The target is a bacterial DNA base-flipping protein, and the binder is a nanobody (VHH).

Target sequence: MSEVDNFRQRVFQILAAIPEGQVTTYGDVAKLAGSPRAARQVGGVLKKLPEGSTLPWYRVVNRHGEISLQGEDFKRQRQALLAEGIIFQKGKIDLLKYGWKL

Starting nanobody: QLQLVESGGGLVQPGGSLRLSCEASGFTVSDLFMAWYRQAPGKQRELVAFIIGENSANYADSVKGRFTISRDNAKNTVYLQMNSLRPEDTAIYYCAKLEVEGRITPTFYWGKGTPVTVSS

Modelled complex:
């Protein structure tokens, strides 16, 4: 398995471990996957999830607690997080309250 | 068949230490996501520590500095060294393997658990 496939696999495993009702950041996923400077690459991996995936891509937000996606993708991520009981204030999620403590 | 067997739990006084073992069969633990979770009475199961890739060990904030996860590929075994134990560490501890079939559906495989009680 190539190193690109290994990184992608590690990102997927990290995603699957994020509990319902909690969020983490692109930077934290990169750190947990063993490549702490690869936050942009995490975003690329998440954009390429196949249709029908049950991996909780929506539990990953930027370092400010914001959804960085736009348009319909923004609405779908926001709706998924609201359905898990996460509250937005002024477009931000309180990472101290909802952040994955790992 | 795929099995995870935990051992090493027991009763210990606050400040004490325990070493948990998780022996795997039916698959190899090397380079996989392997984790310890715990579940206290009346609470949801929570992630304590995991190891992924060759040496990437990660810990819940509540156990950082006190617990160490490691794996011994020759023995196909994952360990959790627990030092400076506190009453709030009391729980059933579960070894877990997380498998993601491609990018579609995660699957958790659990052991039967090993109970740990930290009490005077």
């Amino acid at each position: 398995m190539s190193e690109v496939d290994n990184f992608r696999q590690r990102v997927f495993q990290i995603l699957a471990a994020i509990p319902e009702g909690q969020v983490t950041t692109y930077g934290d996923v990169a750190k947990l996957a063993g490549s702490p400077r690869a936050a942009r690459q995490v975003g690329g991996v998440l954009k390429k999830l196949p249709e029908g995936s049950t991996l909780p891509w929506y539990r990953v937000v930027n370092r400010h607690g914001e959804i960085s996606l736009q348009g319909e993708d923004f609405k779908r991520q926001r709706q998924a997080l609201l359905a898990e009981g996460i509250i937005f204030q002024k477009g931000k999620i309180d990472l101290l309250k909802y952040g994955w403590k790992l | 068949q795929l099995q995870l067997v935990e051992s090493g739990g027991g009763l210990v006084q606050p400040g004490g230490s325990l070493r948990l073992s998780c022996e795997a069969s039916g698959f190899t633990v090397s380079d996989l996501f392997m984790a310890w979770y715990r579940q206290a009475p009346g609470k949801q199961r929570e992630l304590v520590a995991f190891i992924i890739g060759e040496n990437s060990a990660n810990y819940a904030d509540s156990v950082k500095g006190r617990f160490t996860i490691s794996r011994d590929n020759a023995k196909n075994t994952v360990y959790l060294q627990m030092n400076s134990l506190r009453p709030e560490d009391t729980a059933i501890y579960y070894c877990a393997k997380l498998e993601v079939e491609g990018r579609i559906t995660p699957t958790f495989y659990w052991g039967k658990g090993t109970p740990v009680t930290v009490s005077s």

The site on the target combines helical residues, including Arg10, Gln13, Ile14, Ala16, Ala17, Leu32 and Ala33, with loops spanning Pro50 to Leu55 and Trp100 to Leu102. Numbering runs sequentially along each chain and follows no antibody scheme.

Every structure and outcome here is computed, with a modelled interface's score deciding each verdict in place of an experiment. Each design is built on the template, the best design so far, which is initially the starting nanobody.

The binder's Phe33 (CDR1) rests on target Gln13 and Ala17, and its Phe50 (CDR2) on target Leu32 and Leu102. What does p.Phe33Ser/p.Phe50Met do?

Prediction: The design ranks lower than the template. Ser33 hydrogen-bonds to target Gln13 but leaves Ala17, while Met50 trades both leucines for Ala17. Binder Ile52 also loses target Gln13. Reduced hydrophobic packing is a likely cause, though neither change is isolated.

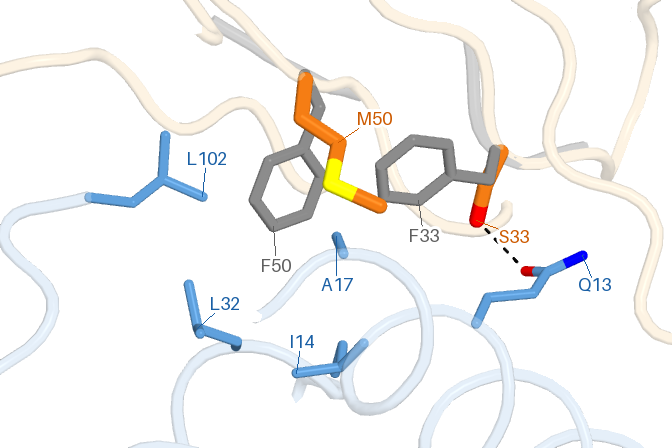
The changes p.Phe33Ser/p.Phe50Met near target Gln13, Ala17, Leu32 and Leu102, with old side chains gray, new ones orange and target residues blue. Only one of the repeated predictions is pictured each time, with dashes for its possible hydrogen bonds; the text counts only contacts that most of the models share.

How does p.Phe33Tyr/p.Thr105Gln fare, adding a hydroxyl to the ring on target Gln13 and Ala17 and replacing a CDR3 residue that grazes target Thr54?

Prediction: It is inferior by the score. Tyr33 keeps its packing, it and binder Leu98 gain backbone hydrogen bonds with target Gln13, and Gln105 stays peripheral. These contacts do not explain the decline.

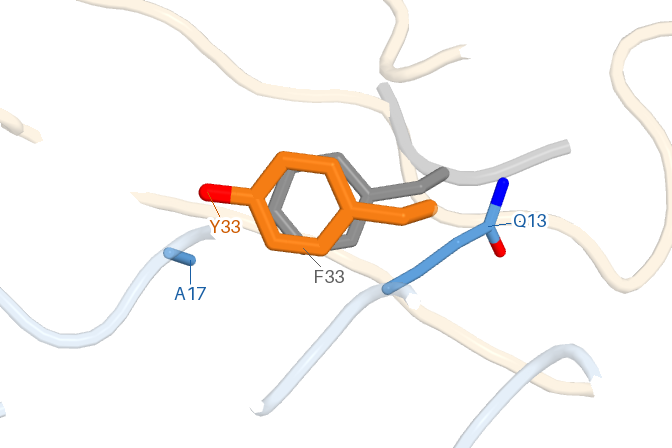
The change p.Phe33Tyr beside target Gln13 and Ala17.

Binder Tyr59 (CDR2) only brushes target Leu102, whereas binder Leu98 (CDR3) lies against target Gln13 and Ala16. What follows from p.Tyr59Lys/p.Leu98Lys?

Prediction: The pair is predicted to weaken binding greatly, and the nanobody cannot be placed reliably on the target. Burying a charge at position 98 may be costly, but either lysine could contribute.

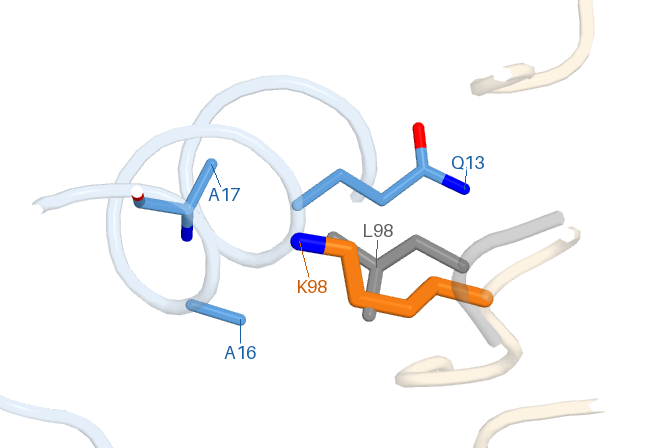
The change p.Leu98Lys with target Gln13, Ala16 and Ala17.

In the binder's CDR2, Ser56 skims target Leu32 and Gly34, and Asn58 leans on that same leucine. Where does p.Ser56Ile/p.Asn58Asp rank?

Prediction: It ranks lower. Ile56 now covers target Leu32, and Asp58 shifts to target Leu102. The binder gains contacts with target Trp100, Lys101 and Gln13, although its Ile52 loses Gln13. An acid beside a hydrophobic patch may outweigh the gains.

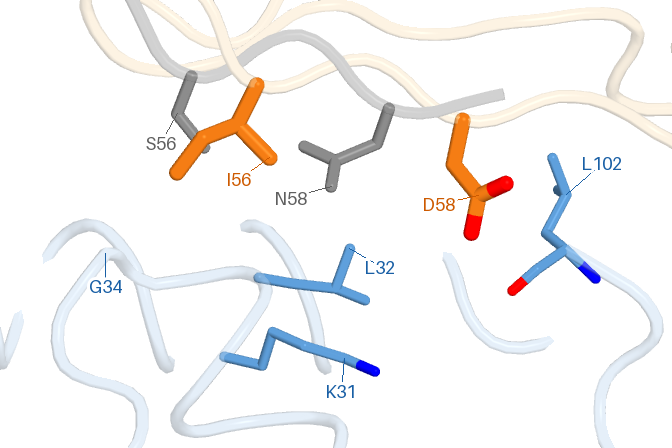
The changes p.Ser56Ile/p.Asn58Asp among target Lys31, Leu32, Gly34 and Leu102.

Binder Ile52 (CDR2) sits against target Arg10 and Gln13, while binder Arg103 (CDR3) has no consistent partner. What is the effect of p.Ile52Leu/p.Arg103Gly?

Prediction: The design is superior by the score and becomes the template. Leu52 meets target Arg10 and Ile14, and Gly103 makes a backbone hydrogen bond to target Ser53. Binder Asp61 and Leu98 add backbone hydrogen bonds with target Lys101 and Gln13, respectively. Glycine's flexibility may let CDR3 settle closer, or leucine's shape may fit better.

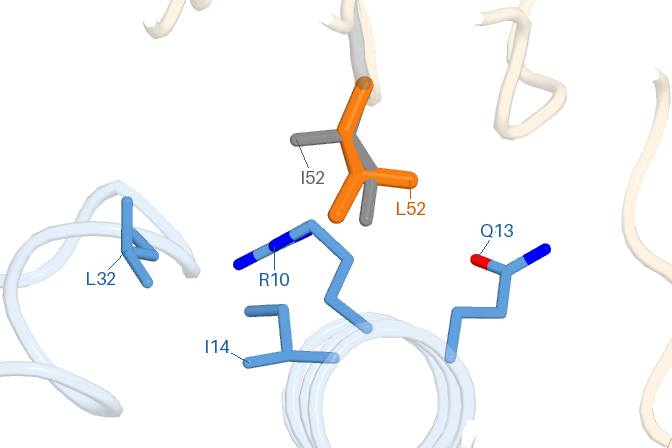
The change p.Ile52Leu near target Arg10, Gln13, Ile14 and Leu32.

Binder Phe33 and Leu98 both contact target Gln13, and reach Ala17 and Ala16, respectively. How does p.Phe33Gln/p.Leu98Gln compare with the new template?

Prediction: It is predicted to bind worse. Both glutamines touch target Gln13, with Gln98 hydrogen-bonding to its backbone, but neither keeps its alanine. Binder Ile104 also slips off target Ser53. Polar amides probably cover the alanine methyl groups poorly.

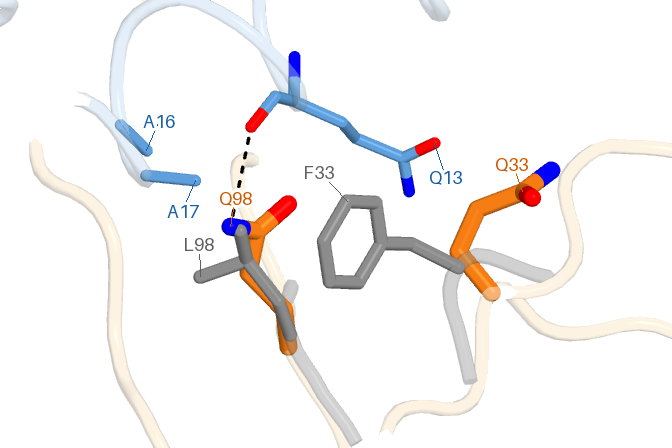
The changes p.Phe33Gln/p.Leu98Gln beside target Gln13, Ala16 and Ala17.

What about p.Ser56Thr, which adds a methyl group to the serine skimming target Leu32 and Gly34?

Prediction: The change is predicted to be harmless, but brings no clear gain and is not kept. Thr56 holds no lasting contact, while binder Leu98 picks up target Ala17. Position 56 seems peripheral.

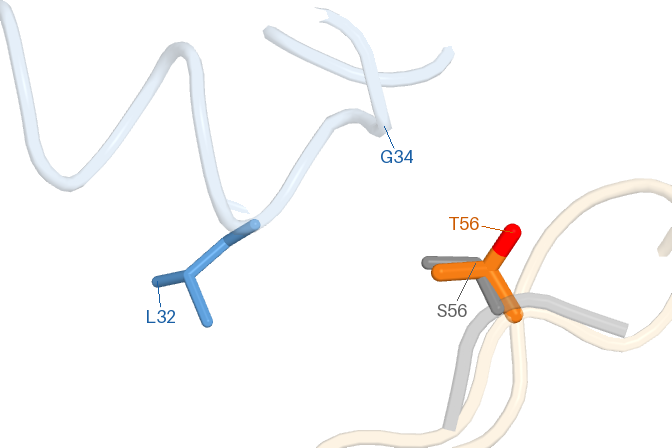
The change p.Ser56Thr near target Leu32 and Gly34.

Binder Phe50 spans target Leu32 and Leu102, and binder Tyr59 just reaches the latter. How does p.Phe50Met/p.Tyr59Pro perform?

Prediction: It ranks about level, so the template stands. Here Met50 retains both leucines, Pro59 remains marginal, and binder Ser56 hydrogen-bonds to the backbone of target Leu32. A long hydrophobic side chain can apparently replace the ring in this setting, where binder Phe33 is intact.

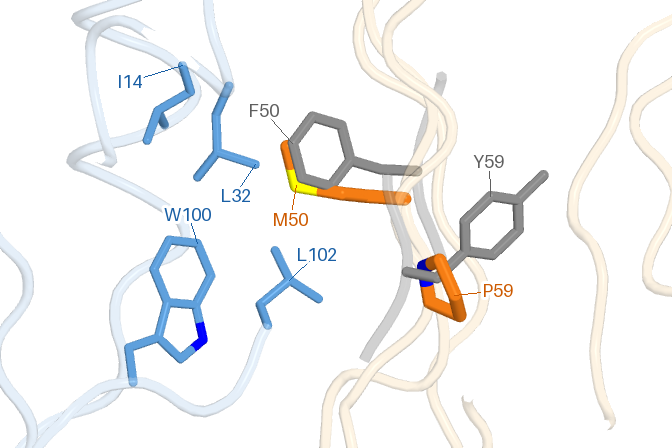
The changes p.Phe50Met/p.Tyr59Pro with target Ile14, Leu32, Trp100 and Leu102.

What happens with p.Phe50Leu/p.Phe108His, which replaces the ring on those two target leucines and a CDR3 ring that grazes target Ala16?

Prediction: The pair is predicted to be harmful. Leu50 keeps target Leu102 but loses Leu32, His108 stays at the margin, and binder Leu98 adds target Ala17. Leucine may lack the reach of phenylalanine or methionine.

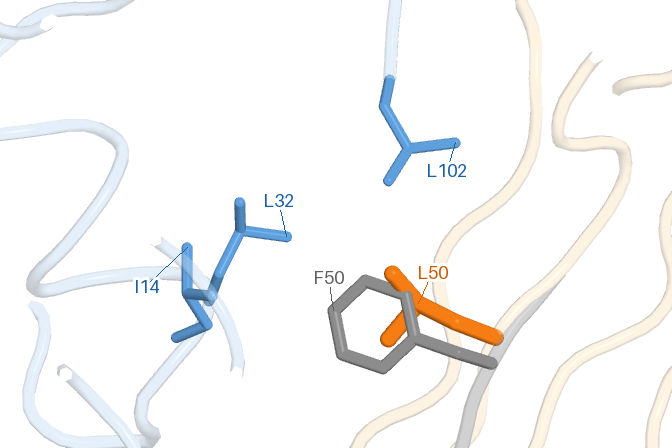
The change p.Phe50Leu among target Ile14, Leu32 and Leu102.

With binder Phe33 on target Gln13 and Ala17, and binder Tyr59 brushing target Leu102, where does p.Phe33Ile/p.Tyr59Asp land?

Prediction: It ranks far lower. Ile33 holds only target Gln13, although binder Leu98 picks up Ala17, and Asp59 makes little contact. The missing flat ring or the added charge may be responsible, but the contacts hardly explain so large a drop.

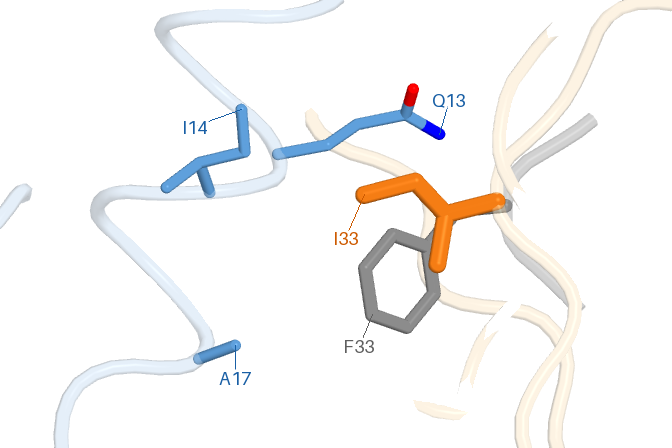
The change p.Phe33Ile beside target Gln13, Ile14 and Ala17.

Binder Asn58 rests on target Leu32, and binder Gly102 (CDR3) lightly touches target Pro50. What does p.Asn58Met/p.Gly102Val bring?

Prediction: The design is far inferior by the score. Yet Met58 spreads across target Leu32, Trp100 and Leu102, binder Phe50 also reaches Trp100, and Val102 still grazes target Pro50. The contacts leave the loss unexplained, though valine might restrict a CDR3 turn that needs glycine.

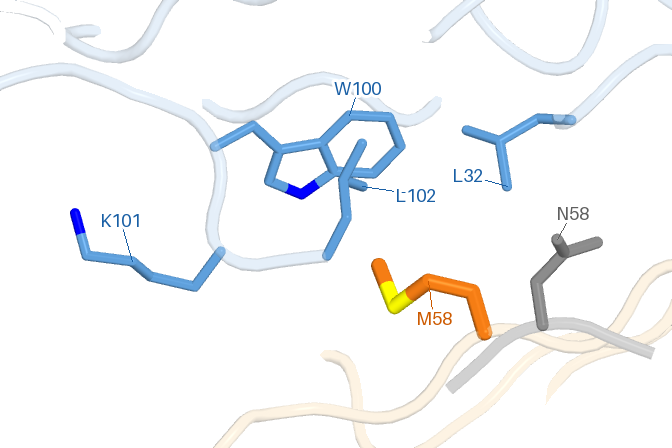
The change p.Asn58Met with target Leu32, Trp100, Lys101 and Leu102.

In the binder's CDR3, Glu101 lacks a regular partner, while Ile104 lies on target Ser53 and hydrogen-bonds through its backbone to target Thr54. How does p.Glu101Ile/p.Ile104Leu rank?

Prediction: It is roughly equal by the score and is not carried forward. Ile101 remains unengaged. Leu104 touches target Pro50, bonds to Ser53 and keeps the backbone pairing with Thr54, to which binder Thr105 now also bonds. A contact made through the backbone plausibly tolerates a similar side chain.

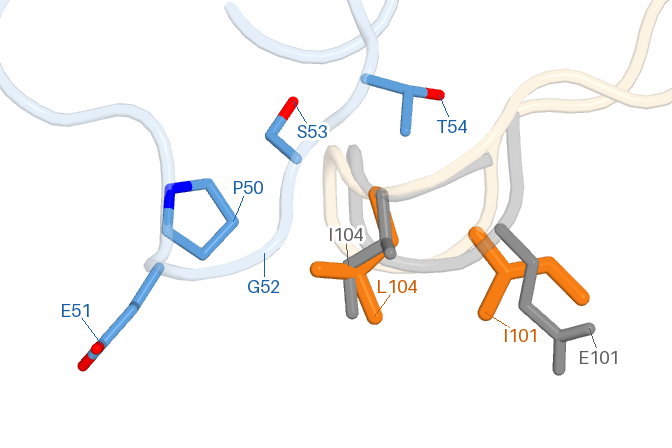
The changes p.Glu101Ile/p.Ile104Leu along target Pro50 to Thr54.

Binder Phe50 and Asn58 share target Leu32, and the ring also covers target Leu102. What results from p.Phe50Glu/p.Asn58Ser?

Prediction: The design is predicted to bind much worse, and no dependable bound arrangement emerges. A carboxylate between two leucines is probably unfavorable, though the serine may contribute too.

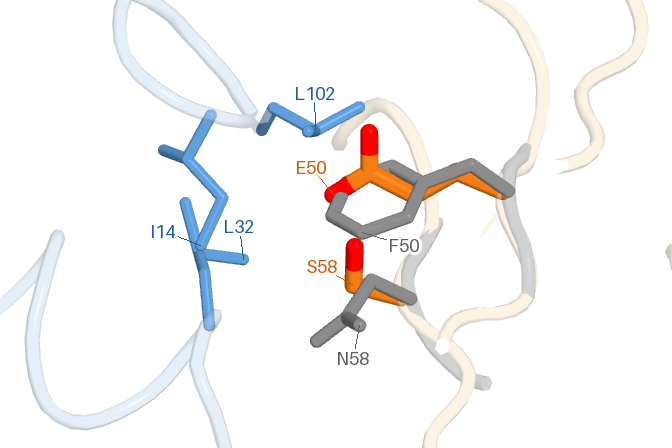
The changes p.Phe50Glu/p.Asn58Ser laid onto the template's pose, near target Ile14, Leu32 and Leu102.

Neither the binder's own Leu32 (CDR1) nor its Gly53 (CDR2) consistently touches the target. What does p.Leu32Ser/p.Gly53Asp do?

Prediction: It ranks higher, and both changes enter the template. Ser32 has no partner, Asp53 just reaches target Arg10, and binder Leu98 loses its hydrogen bond with target Gln13. The contacts explain little, but an acid near arginine may add attraction, and serine may suit an exposed position.

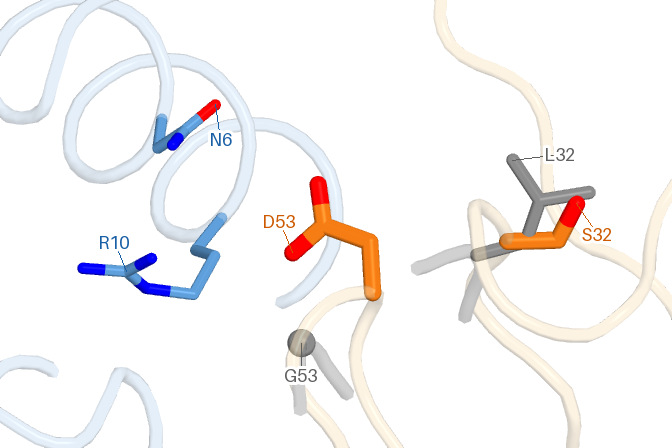
The changes p.Leu32Ser/p.Gly53Asp with target Asn6 and Arg10.

In this template, binder Glu54 (CDR2) forms a salt bridge with target Arg10. What is expected of p.Glu54Asn?

Prediction: The change is predicted to strengthen binding and joins the template. Asn54 lies against target Arg10 and hydrogen-bonds to the backbone of target Ala33. Binder Asp53 takes over the salt bridge, and binder Phe50 gains target Ile14. One acid seems enough for the arginine, freeing its neighbor to bond elsewhere.

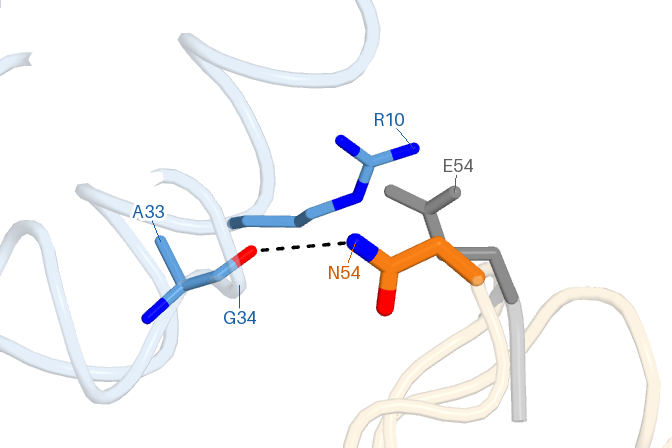
The change p.Glu54Asn near target Arg10, Ala33 and Gly34.

Binder Asn58 now both rests on target Leu32 and hydrogen-bonds to its backbone. How does p.Asn58Asp fare alone?

Prediction: It is predicted to weaken binding. Asp58 keeps the packing but loses the hydrogen bond, and binder Phe50 leaves target Ile14. The likely reason is that an amide can donate a hydrogen bond to a backbone carbonyl, whereas a carboxylate cannot.

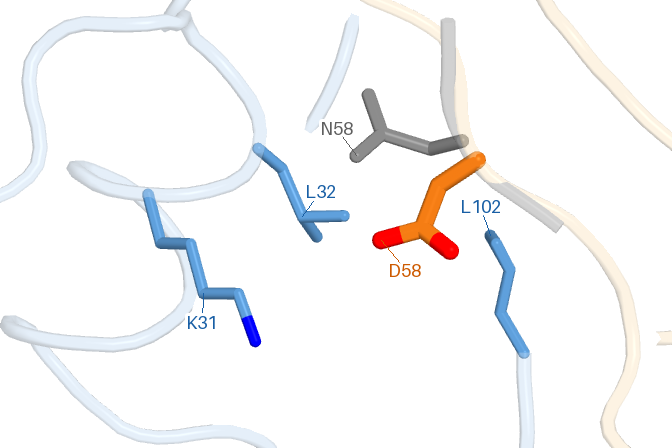
The change p.Asn58Asp beside target Lys31, Leu32 and Leu102.

Binder Tyr59 still brushes target Leu102. What comes of p.Tyr59Met?

Prediction: The ranking is essentially unchanged, and the template stays. Met59 makes the same glancing contact, suggesting that the ring gives the interface little.

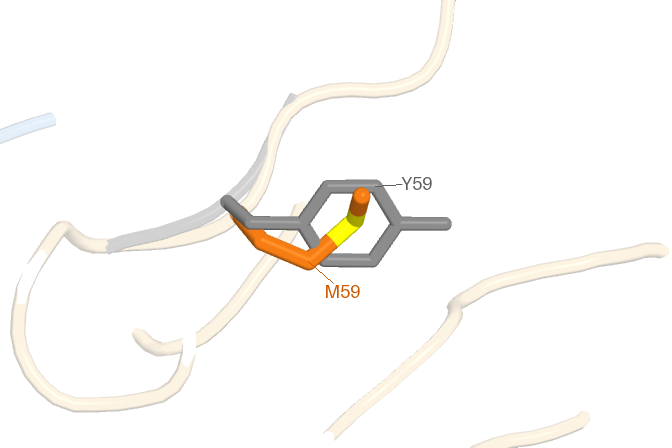
The change p.Tyr59Met, with no target residue near enough to draw.

Binder Phe33 lies on target Gln13, and binder Asp53 pairs with the charge of target Arg10. Where does p.Phe33Tyr/p.Asp53Glu stand?

Prediction: It is inferior by the score. Tyr33 keeps its contact, and Glu53 retains the salt bridge while adding packing, so the contacts offer no clear cause. Both designs containing Tyr33 rank lower, which hints that its hydroxyl is poorly accommodated.

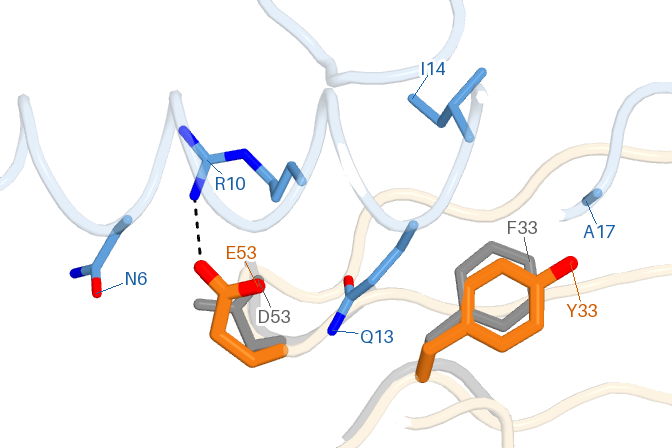
The changes p.Phe33Tyr/p.Asp53Glu near target Arg10, Gln13 and Ala17.

Binder Phe50 contacts target Ile14, Leu32 and Leu102, while binder Asn58 holds target Leu32 by packing and a hydrogen bond. What is the effect of p.Phe50Val/p.Asn58Leu?

Prediction: The design ranks far lower. Val50 loses regular contact, and Leu58 packs without the hydrogen bond. Binder Leu52 also leaves target Arg10 and Ala33, and binder Asn54 loses its bond to that alanine. A short side chain and a missing donor together probably loosen CDR2.

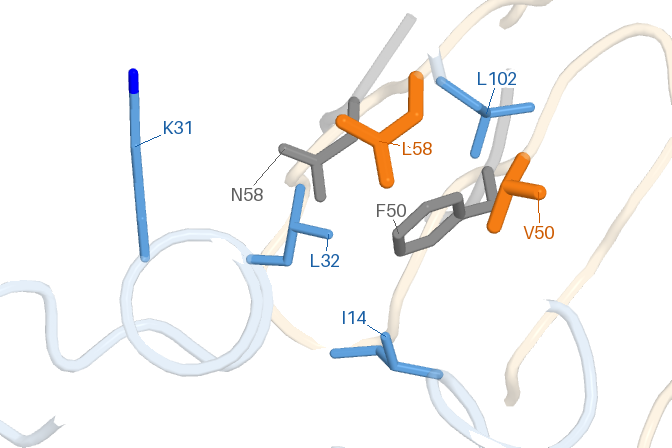
The changes p.Phe50Val/p.Asn58Leu among target Ile14, Lys31, Leu32 and Leu102.

The best design overall carries p.Leu32Ser/p.Ile52Leu/p.Gly53Asp/p.Glu54Asn/p.Arg103Gly. It ranks far higher than the starting nanobody, and its interface is predicted with confidence.

Its sequence: QLQLVESGGGLVQPGGSLRLSCEASGFTVSDSFMAWYRQAPGKQRELVAFILDNNSANYADSVKGRFTISRDNAKNTVYLQMNSLRPEDTAIYYCAKLEVEGGITPTFYWGKGTPVTVSS

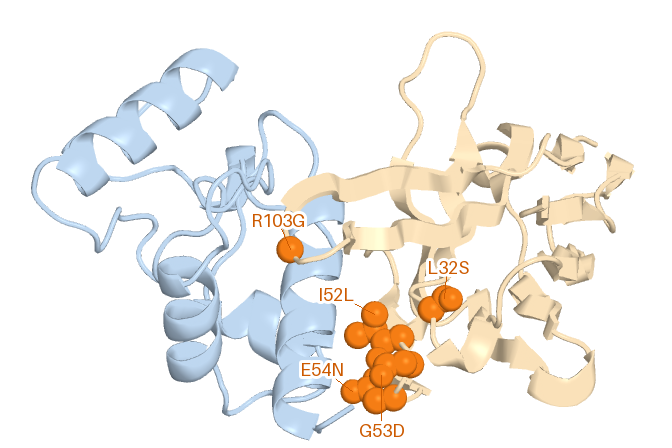
The whole final complex, with the target pale blue, the binder pale orange and side chains that differ from the start as orange spheres.

The predictions favor a binder with a hydrophobic center and well-placed polar groups around it. Binder position 50 needs a nonpolar side chain long enough to span target Leu32 and Leu102: phenylalanine serves, and methionine does in one setting. Binder Phe33, Leu98, Val100 and Pro106 cover the target helix around Gln13 and Ala16, while the binder's framework Leu47 rests on target Trp100 and Leu102.

In the binder's CDR2, the favored arrangement puts Leu52 and a single acid, Asp53, against target Arg10, with neutral amides at 54 and 58 bonding to the backbone of target Ala33 and Leu32. In its CDR3, Gly103 and an isoleucine or leucine at 104 offer backbone hydrogen bonds to target Ser53 and Thr54. Binder positions 56 and 59 accept some uncharged replacements without benefit.

The predictions argue against an acid at binder position 58, or at 54 alongside Asp53. On the weaker evidence of paired changes, they also disfavor replacing binder Phe33, shortening or charging position 50, and making position 98 polar. Extra contacts alone are no assurance of better predicted binding.